# Redesigning a minibinder for a putative addiction module antidote protein

The starting design is a 68-residue minibinder that lays its long fourth helix across a putative addiction module antidote protein from unclassified Betaproteobacteria. All structures and binding outcomes here are computed, not measured.

Target: MKRERKAVPAAVPHEDWLLEQLTDAEFAAEYLNAALVEGDQAAFMLALRDVARARGGMTAVARRTGMNRVALTRALSESGNPELRSLTKILDASGVRLQFVAQCARRGGGRAAKTSARRGA

Starting binder: QSLEDVYKELGVTEEEVREAFKENGMPEEEIDSFEDLEENRKLMKEMYRRIKILPVLPFFRKIMKKLR

In silico complex, binder last:
Amino acid sequence: MKRERKAVPAAVPHEDWLLEQLTDAEFAAEYLNAALVEGDQAAFMLALRDVARARGGMTAVARRTGMNRVALTRALSESGNPELRSLTKILDASGVRLQFVAQCARRGGGRAAKTSARRGA
Amino acid sequence: QSLEDVYKELGVTEEEVREAFKENGMPEEEIDSFEDLEENRKLMKEMYRRIKILPVLPFFRKIMKKLR
């Protein structure tokens, strides 16, 4: 008799574990950043869906963003390409904001508020 | 969607995907069964992408060691 086998090896407990971790906004931000490092847009869209699912689900995110739920689901689909406005709304609803870094290494010494100044007042 | 289409979309070889699944705890029998079912293609892509994302996290390896 085989020991413990799943008929569908969907996510080793990683998916359930992952969604639990994504309820933390700081972990969610790091997860999204890691997906961007991969450079695959589908991976980033997957990460967005995971964050949305973990932080209230599609219905709650749609409510918080004011987006139609069907439109949100389509925007976050594997082939989705949401407008920047939609992306920032979804991220804000999830407790995350965009931040940009320079591609070229640059000495940052002495000055702290260069490219991270997206914190607009 | 065929397996070949999945590997093409991911930009990888069959061997790379199978190796990633093995390294993340799937026995070859489960991988074979998983690949046999065409309805698993979306899930296969999602699992592979998550496997590639998670190791980039600064604390992921500490967390996984603690769980194991």
């Amino acid at each position: 008799m085989k020991r413990e086998r799943k008929a569908v090896p969907a996510a080793v407990p990683h998916e359930d574990w992952l969604l639990e971790q994504l309820t933390d906004a700081e972990f969610a931000a790091e997860y999204l950043n890691a997906a961007l490092v991969e450079g695959d847009q589908a991976a980033f869209m997957l990460a967005l869906r995971d964050v949305a699912r973990a932080r209230g689900g599609m219905t709650a995110v749609a409510r918080r963003t004011g987006m139609n739920r069907v439109a949100l689901t389509r925007a976050l689909s594997e082939s989705g390409n949401p407008e920047l406005r939609s992306l920032t709304k979804i991220l804000d609803a999830s407790g995350v904001r965009l931040q940009f870094v320079a591609q070229c290494a640059r000495r940052g010494g002495g000055r702290a508020a260069k490219t991270s100044a997206r914190r607009g007042a | 969607q065929s397996l070949e289409d999945v590997y093409k979309e991911l930009g990888v070889t069959e061997e790379e995907v199978r190796e990633a699944f093995k390294e993340n705890g799937m026995p070859e029998e489960e991988i074979d069964s998983f690949e046999d079912l065409e309805e698993n293609r979306k899930l296969m892509k999602e699992m592979y992408r998550r496997i590639k994302i998670l190791p980039v996290l600064p604390f992921f390896r500490k967390i996984m060691k603690k769980l194991r």

Residues belong to the binder unless marked as the target's. On helix 4, K45, E46, R49 and R50 form salt bridges. Further along, I53, V56 and L57 cover a largely nonpolar patch that includes target F27, Y31, A34 and V37, while I63 and L67 reach target W17. Each mutant is compared with its parent, the best design so far, beginning with this one.

## L43F+M64E

Problem: How does helix 4 take an added ring and an acid?

Solution: Predicted affinity falls. L43 only grazes target V8 in the parent, and M64 has no lasting contact. The mutant cannot be placed reliably, so the cause is unclear.

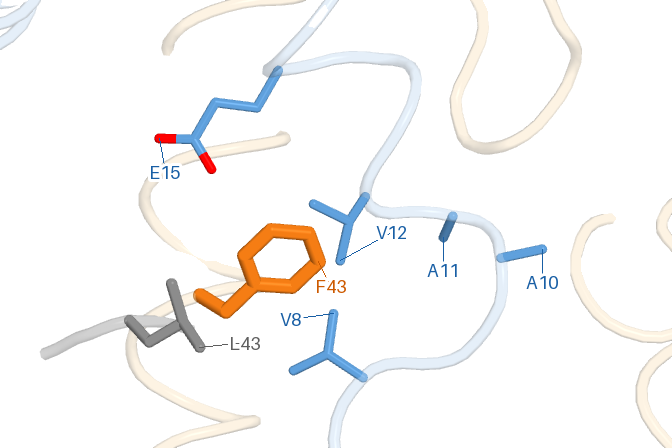
L43F near target V8 and A11, with the old side chain gray, the new one orange and target residues blue. These views use one predicted model apiece and draw its polar contacts as dashes; a bond that most other predictions lack is treated as absent in the text.

## E9R+V56L

Problem: What if helix 1 reverses a charge and a valine grows?

Solution: The predicted loss is large. E9 lies near the like-charged target E78, so arginine looks attractive, but leucine may crowd target A34 and V37, where V56 rests. No dependable pose emerges to test either idea.

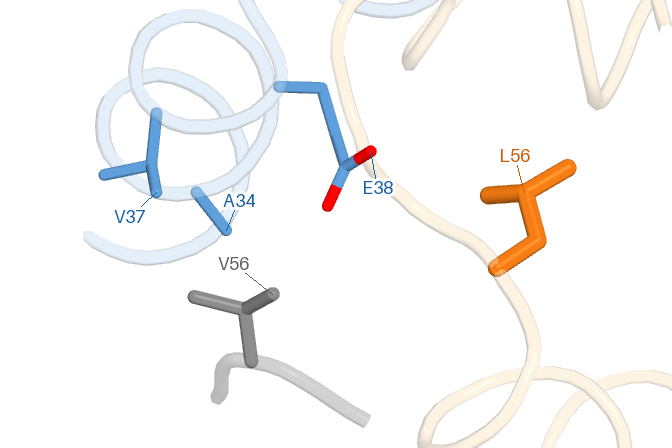
V56L, overlaid on the parent's pose, beside target A34, V37 and E38.

## E30L+F34K+M47F

Problem: Can helix 3, the following loop and helix 4 change together?

Solution: The mutant badly underperforms in silico. In the parent, E30 and F34 lie against target P9, and M47 brushes target A11. Lysine may replace the ring poorly, though the new binding mode is uncertain.

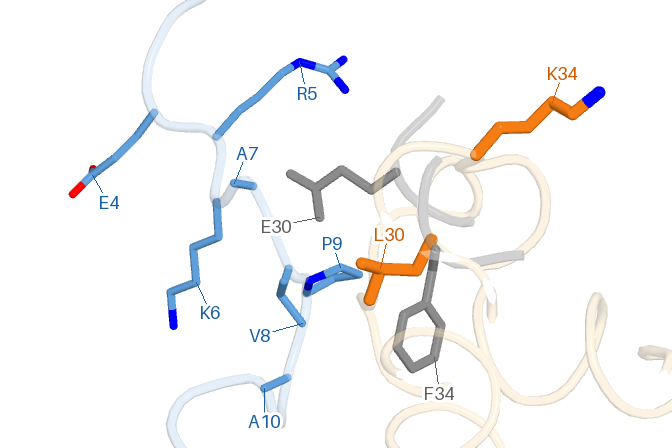
E30L+F34K, overlaid on the parent's pose, near target V8, P9 and A10.

## N24L+I63W

Problem: Do greasier or larger side chains suit helices 2 and 4?

Solution: Predicted affinity drops. N24 skims target H14, while I63 contacts target W17 and F27. Tryptophan might be too bulky there, but the model settles on no clear arrangement.

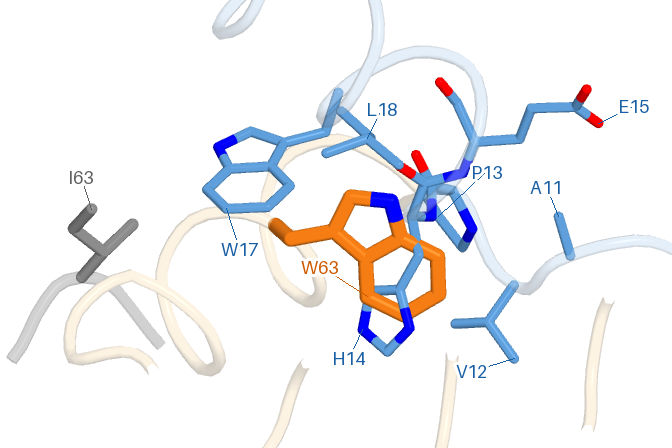
I63W, overlaid on the parent's pose, near target H14, W17 and L18.

## E30Y+I53F+L67F

Problem: What do three new aromatic rings bring?

Solution: They bring a large predicted loss and an unresolved pose. E30 touches target P9 in the parent, and L67 touches target W17. I53 nestles against target Y31, A34 and A35, where a ring may not fit.

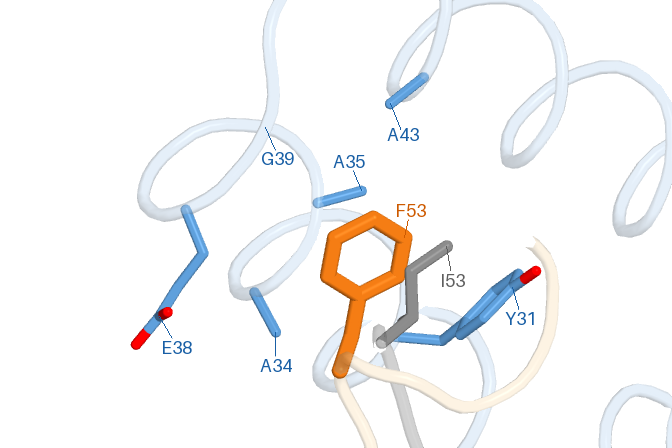
I53F among target Y31, A34 and A35.

## L37N+P55G

Problem: What happens when a loop leucine turns polar and a helix 4 proline becomes glycine?

Solution: Predicted affinity rises sharply, and this mutant becomes the parent. Neither position holds the target before or after. The binder shifts, giving up the R50 bridge to target E15, V56's contact with target V37 and P58's with target E30. Contacts do not explain the gain; removing a proline may let the helix settle differently, but the changes are not tested separately.

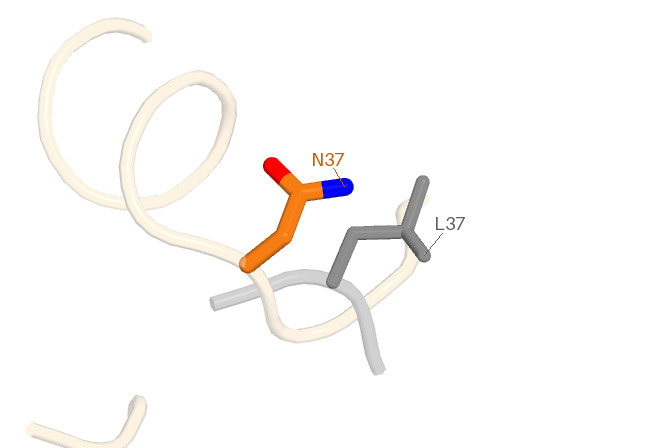
L37N, with no target residue close enough to draw.

## E9G+L57F

Problem: How does deleting an acid while enlarging a leucine fare?

Solution: It underperforms in silico. G9 escapes the repulsion from target E78, and F57 adds target Y31 to leucine's contacts with target F27, E30 and A34. Both look helpful, so the explanation may lie elsewhere, perhaps in glycine weakening helix 1.

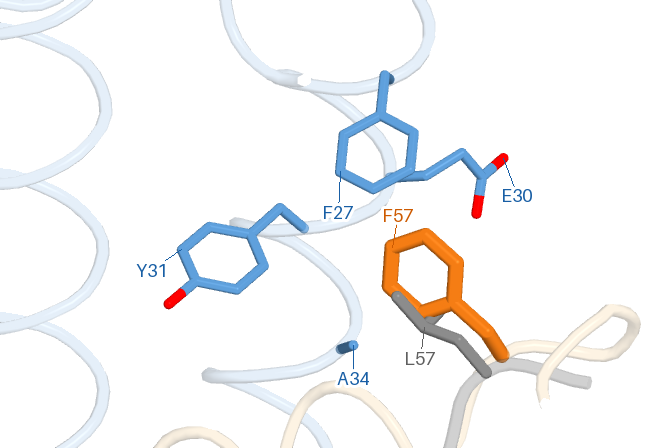
L57F against target F27, E30, Y31 and A34.

## N24Q+E46L+R49L

Problem: Can leucines replace two helix 4 charges while an amide lengthens?

Solution: Predicted affinity falls steeply. Position 24 still just brushes target A11, and both leucines make nonpolar contacts. However, the bridges from E46 to target R49, and from R49 to target D40 and E78, disappear. That probably outweighs R50's restored bridge to target E15.

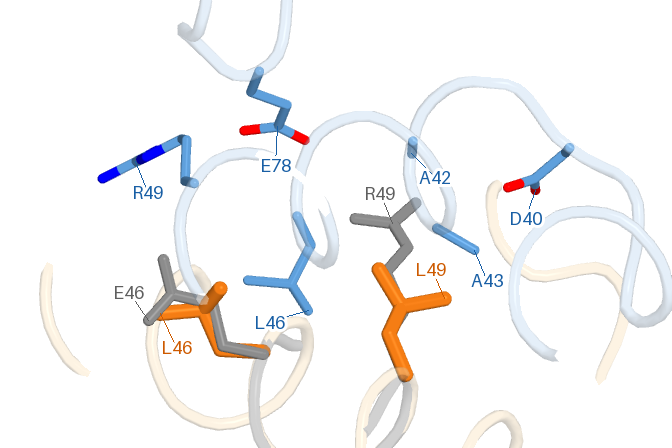
R49L+E46L near target D40, L46, R49 and E78.

## E29V+I53A

Problem: What follows from a valine in helix 3 and a smaller residue in helix 4?

Solution: A predicted loss follows. Position 29 stays off the interface. A53 keeps target Y31, A34 and A35 but no longer reaches target A43, suggesting that alanine underfills the site.

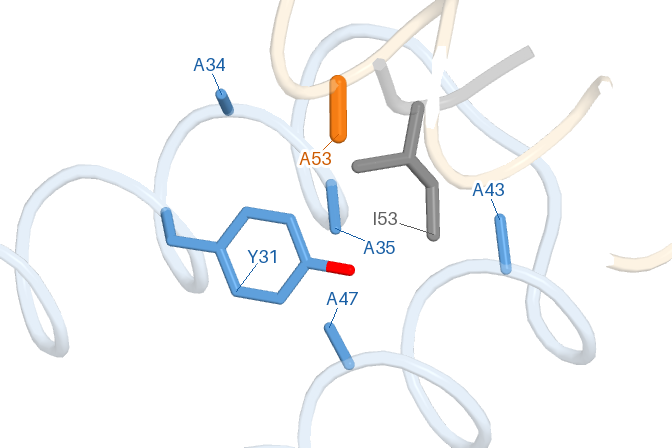
I53A among target Y31, A34, A35 and A43.

## E29R+M47A+R50I

Problem: What if helix 3 gains an arginine while helix 4 loses one, along with a methionine?

Solution: The mutant heavily underperforms in silico, with no trustworthy pose. The parent's M47 touches target V12, and R50 lies along target L18 and L46 while pairing with target D50. Isoleucine cannot supply that charge, a plausible cost.

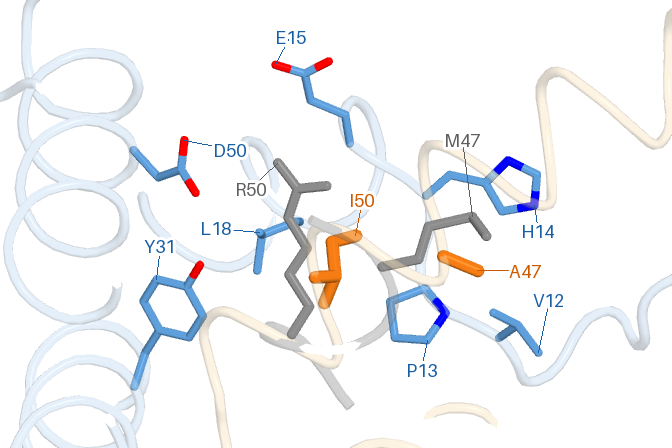
R50I+M47A near target V12, L18 and D50.

## E9D+F60T

Problem: Does shortening an acid and replacing a ring with threonine matter?

Solution: Predicted affinity is essentially unchanged, and the parent stays. D9 remains near target E78. T60 loses phenylalanine's contact with target W17, perhaps offset as R49 meets target L46 and V56 regains target V37.

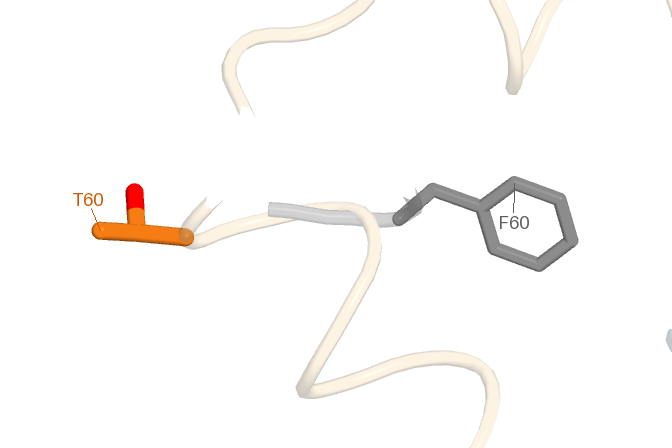
F60T, with the parent overlaid on the new pose and no target residue close enough to draw.

## E30M+I53M+L57K

Problem: How do two methionines and a lysine perform?

Solution: The result is a large predicted loss. M30 reaches target P9, and M53 trades target A34 for target L46 and A47. K57 bridges to target E30 but abandons leucine's packing, and the shifted binder loses F60's contact with target W17. A salt bridge seems poor compensation for that nonpolar cover.

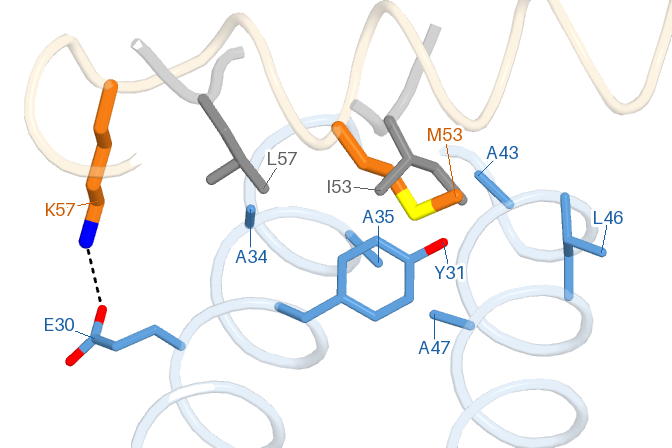
I53M+L57K near target E30, Y31, A43 and L46.

## E30M+R50K+L54D

Problem: Can lysine stand in for arginine, alongside a new methionine and aspartate?

Solution: Predicted affinity plunges, and the placement is uncertain. Lysine keeps the charge that pairs with target D50, but has less reach. Aspartate puts a charge where L54 covers target Y31. Either could hurt; E30 has no stable contact to lose.

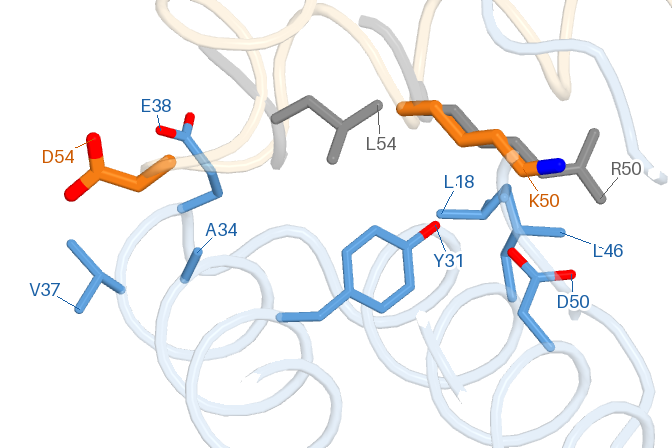
R50K+L54D, overlaid on the parent's pose, near target L18, Y31 and D50.

## R50Q+I51K+M64W

Problem: What if helix 4's positive charge moves one place along and a tryptophan is added?

Solution: This mutant underperforms by a wide margin in silico. I51 and M64 have no consistent contacts in the parent, while neutral glutamine cannot keep R50's bridge to target D50. Without a credible pose, that explanation remains tentative.

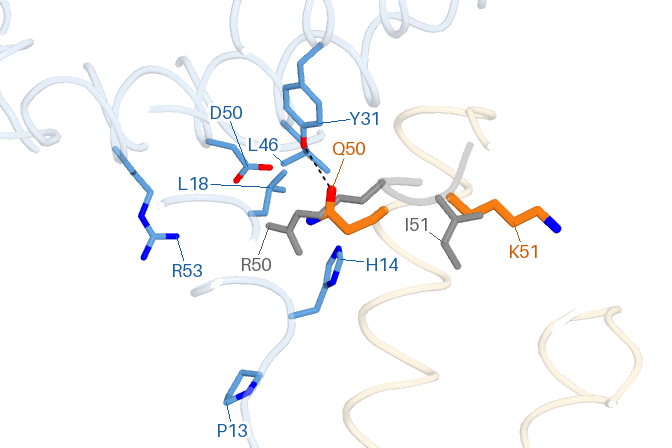
R50Q+I51K near target L18, L46, D50 and R53.

## N40S+P58W

Problem: How does helix 4 respond to a serine and a tryptophan in place of proline?

Solution: It outperforms in silico and becomes the parent. S40, like N40, stays clear of the target, and W58 only grazes target W17. The binder shifts: F60 leaves target W17 to join V56 on target V37, and R61 meets target F27. The gain may come from this reseating.

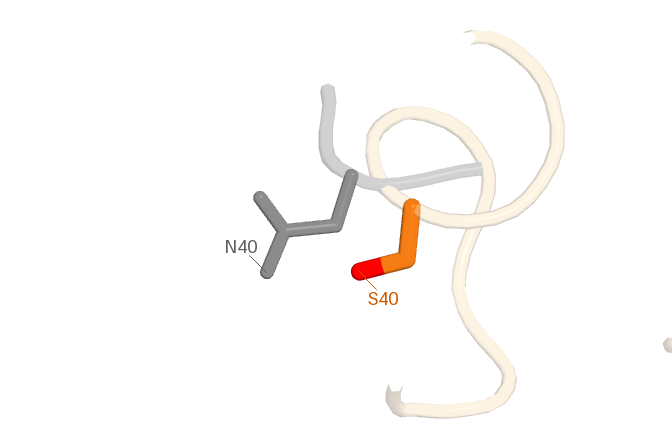
N40S, with no target residue close enough to draw.

## E9D+I51R+L57F

Problem: What do a shorter acid, an arginine and a phenylalanine do together?

Solution: Predicted affinity falls a long way. D9 moves clear of target E78, and F57 keeps leucine's partners. But R51 loses isoleucine's contact with target V12, and R61 leaves target F27. A new bridge from K52 to target E38 apparently cannot compensate.

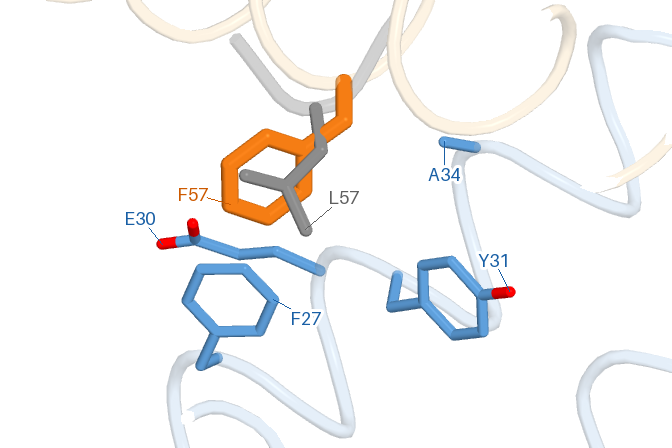
L57F beside target F27, E30, Y31 and A34.

## P27W+I53W

Problem: Is there room for tryptophans in a loop and helix 4?

Solution: The predicted loss is large, and no convincing pose forms. P27 is off the interface, but I53 fits against target Y31, A34, A35 and A43, where tryptophan could force the helices apart.

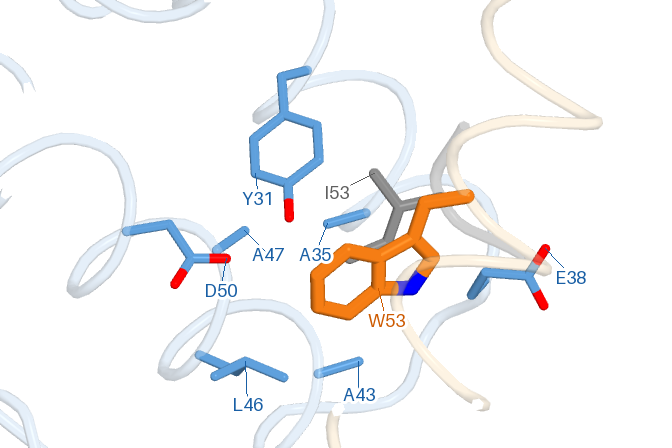
I53W near target Y31, A35 and A43.

## L3F+W58F+F59Y

Problem: What comes of adding a ring to helix 1 and exchanging two in helix 4?

Solution: There is a predicted gain, and all three changes are kept. Positions 3 and 59 remain without firm target contacts. F58 rests against target W17, which tryptophan merely skimmed. The smaller ring may fit better, though its contribution is not isolated.

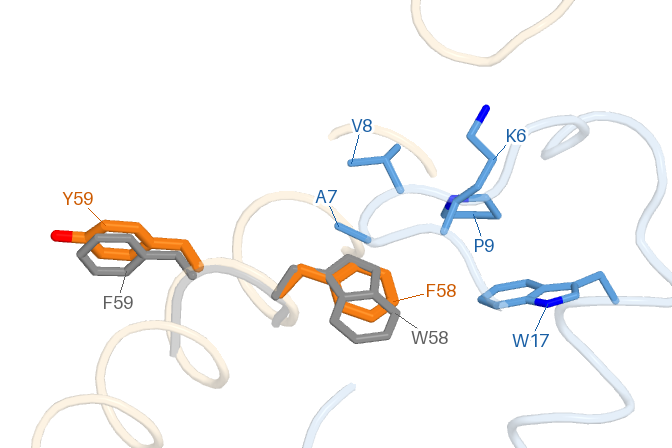
W58F+F59Y near target P9 and W17.

## What the target wants

The best design is the starting binder with L3F+L37N+N40S+P55G+P58F+F59Y. It far outperforms the start in silico, and its interface is modelled with confidence.

Final binder: QSFEDVYKELGVTEEEVREAFKENGMPEEEIDSFEDNEESRKLMKEMYRRIKILGVLFYFRKIMKKLR

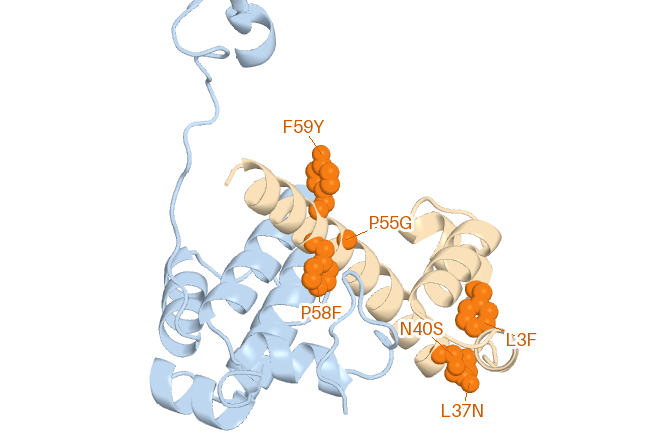
The final complex, with the target pale blue, the binder pale orange and changed side chains as orange spheres.

The predictions favor an interface carried by helix 4, although every mutant combines changes, so individual preferences are inferences. The charged section calls for K45 against target E78, E46 against target R49, R49 against target D40 and E78, and arginine at 50 against target D50.

The nonpolar section favors medium aliphatic side chains: I53 against target Y31 and nearby alanines, L54 and L57 around target Y31, and V56 on target A34 and V37. M47 and I51 cover target P13 and V12. Phenylalanine suits 58, against target W17, and R61 pairs with target E30.

The predictions also favor replacing the prolines at 55 and 58. They argue against removing the salt bridges, resizing I53, putting a ring at 57, or introducing charge at 51, 54 or 57.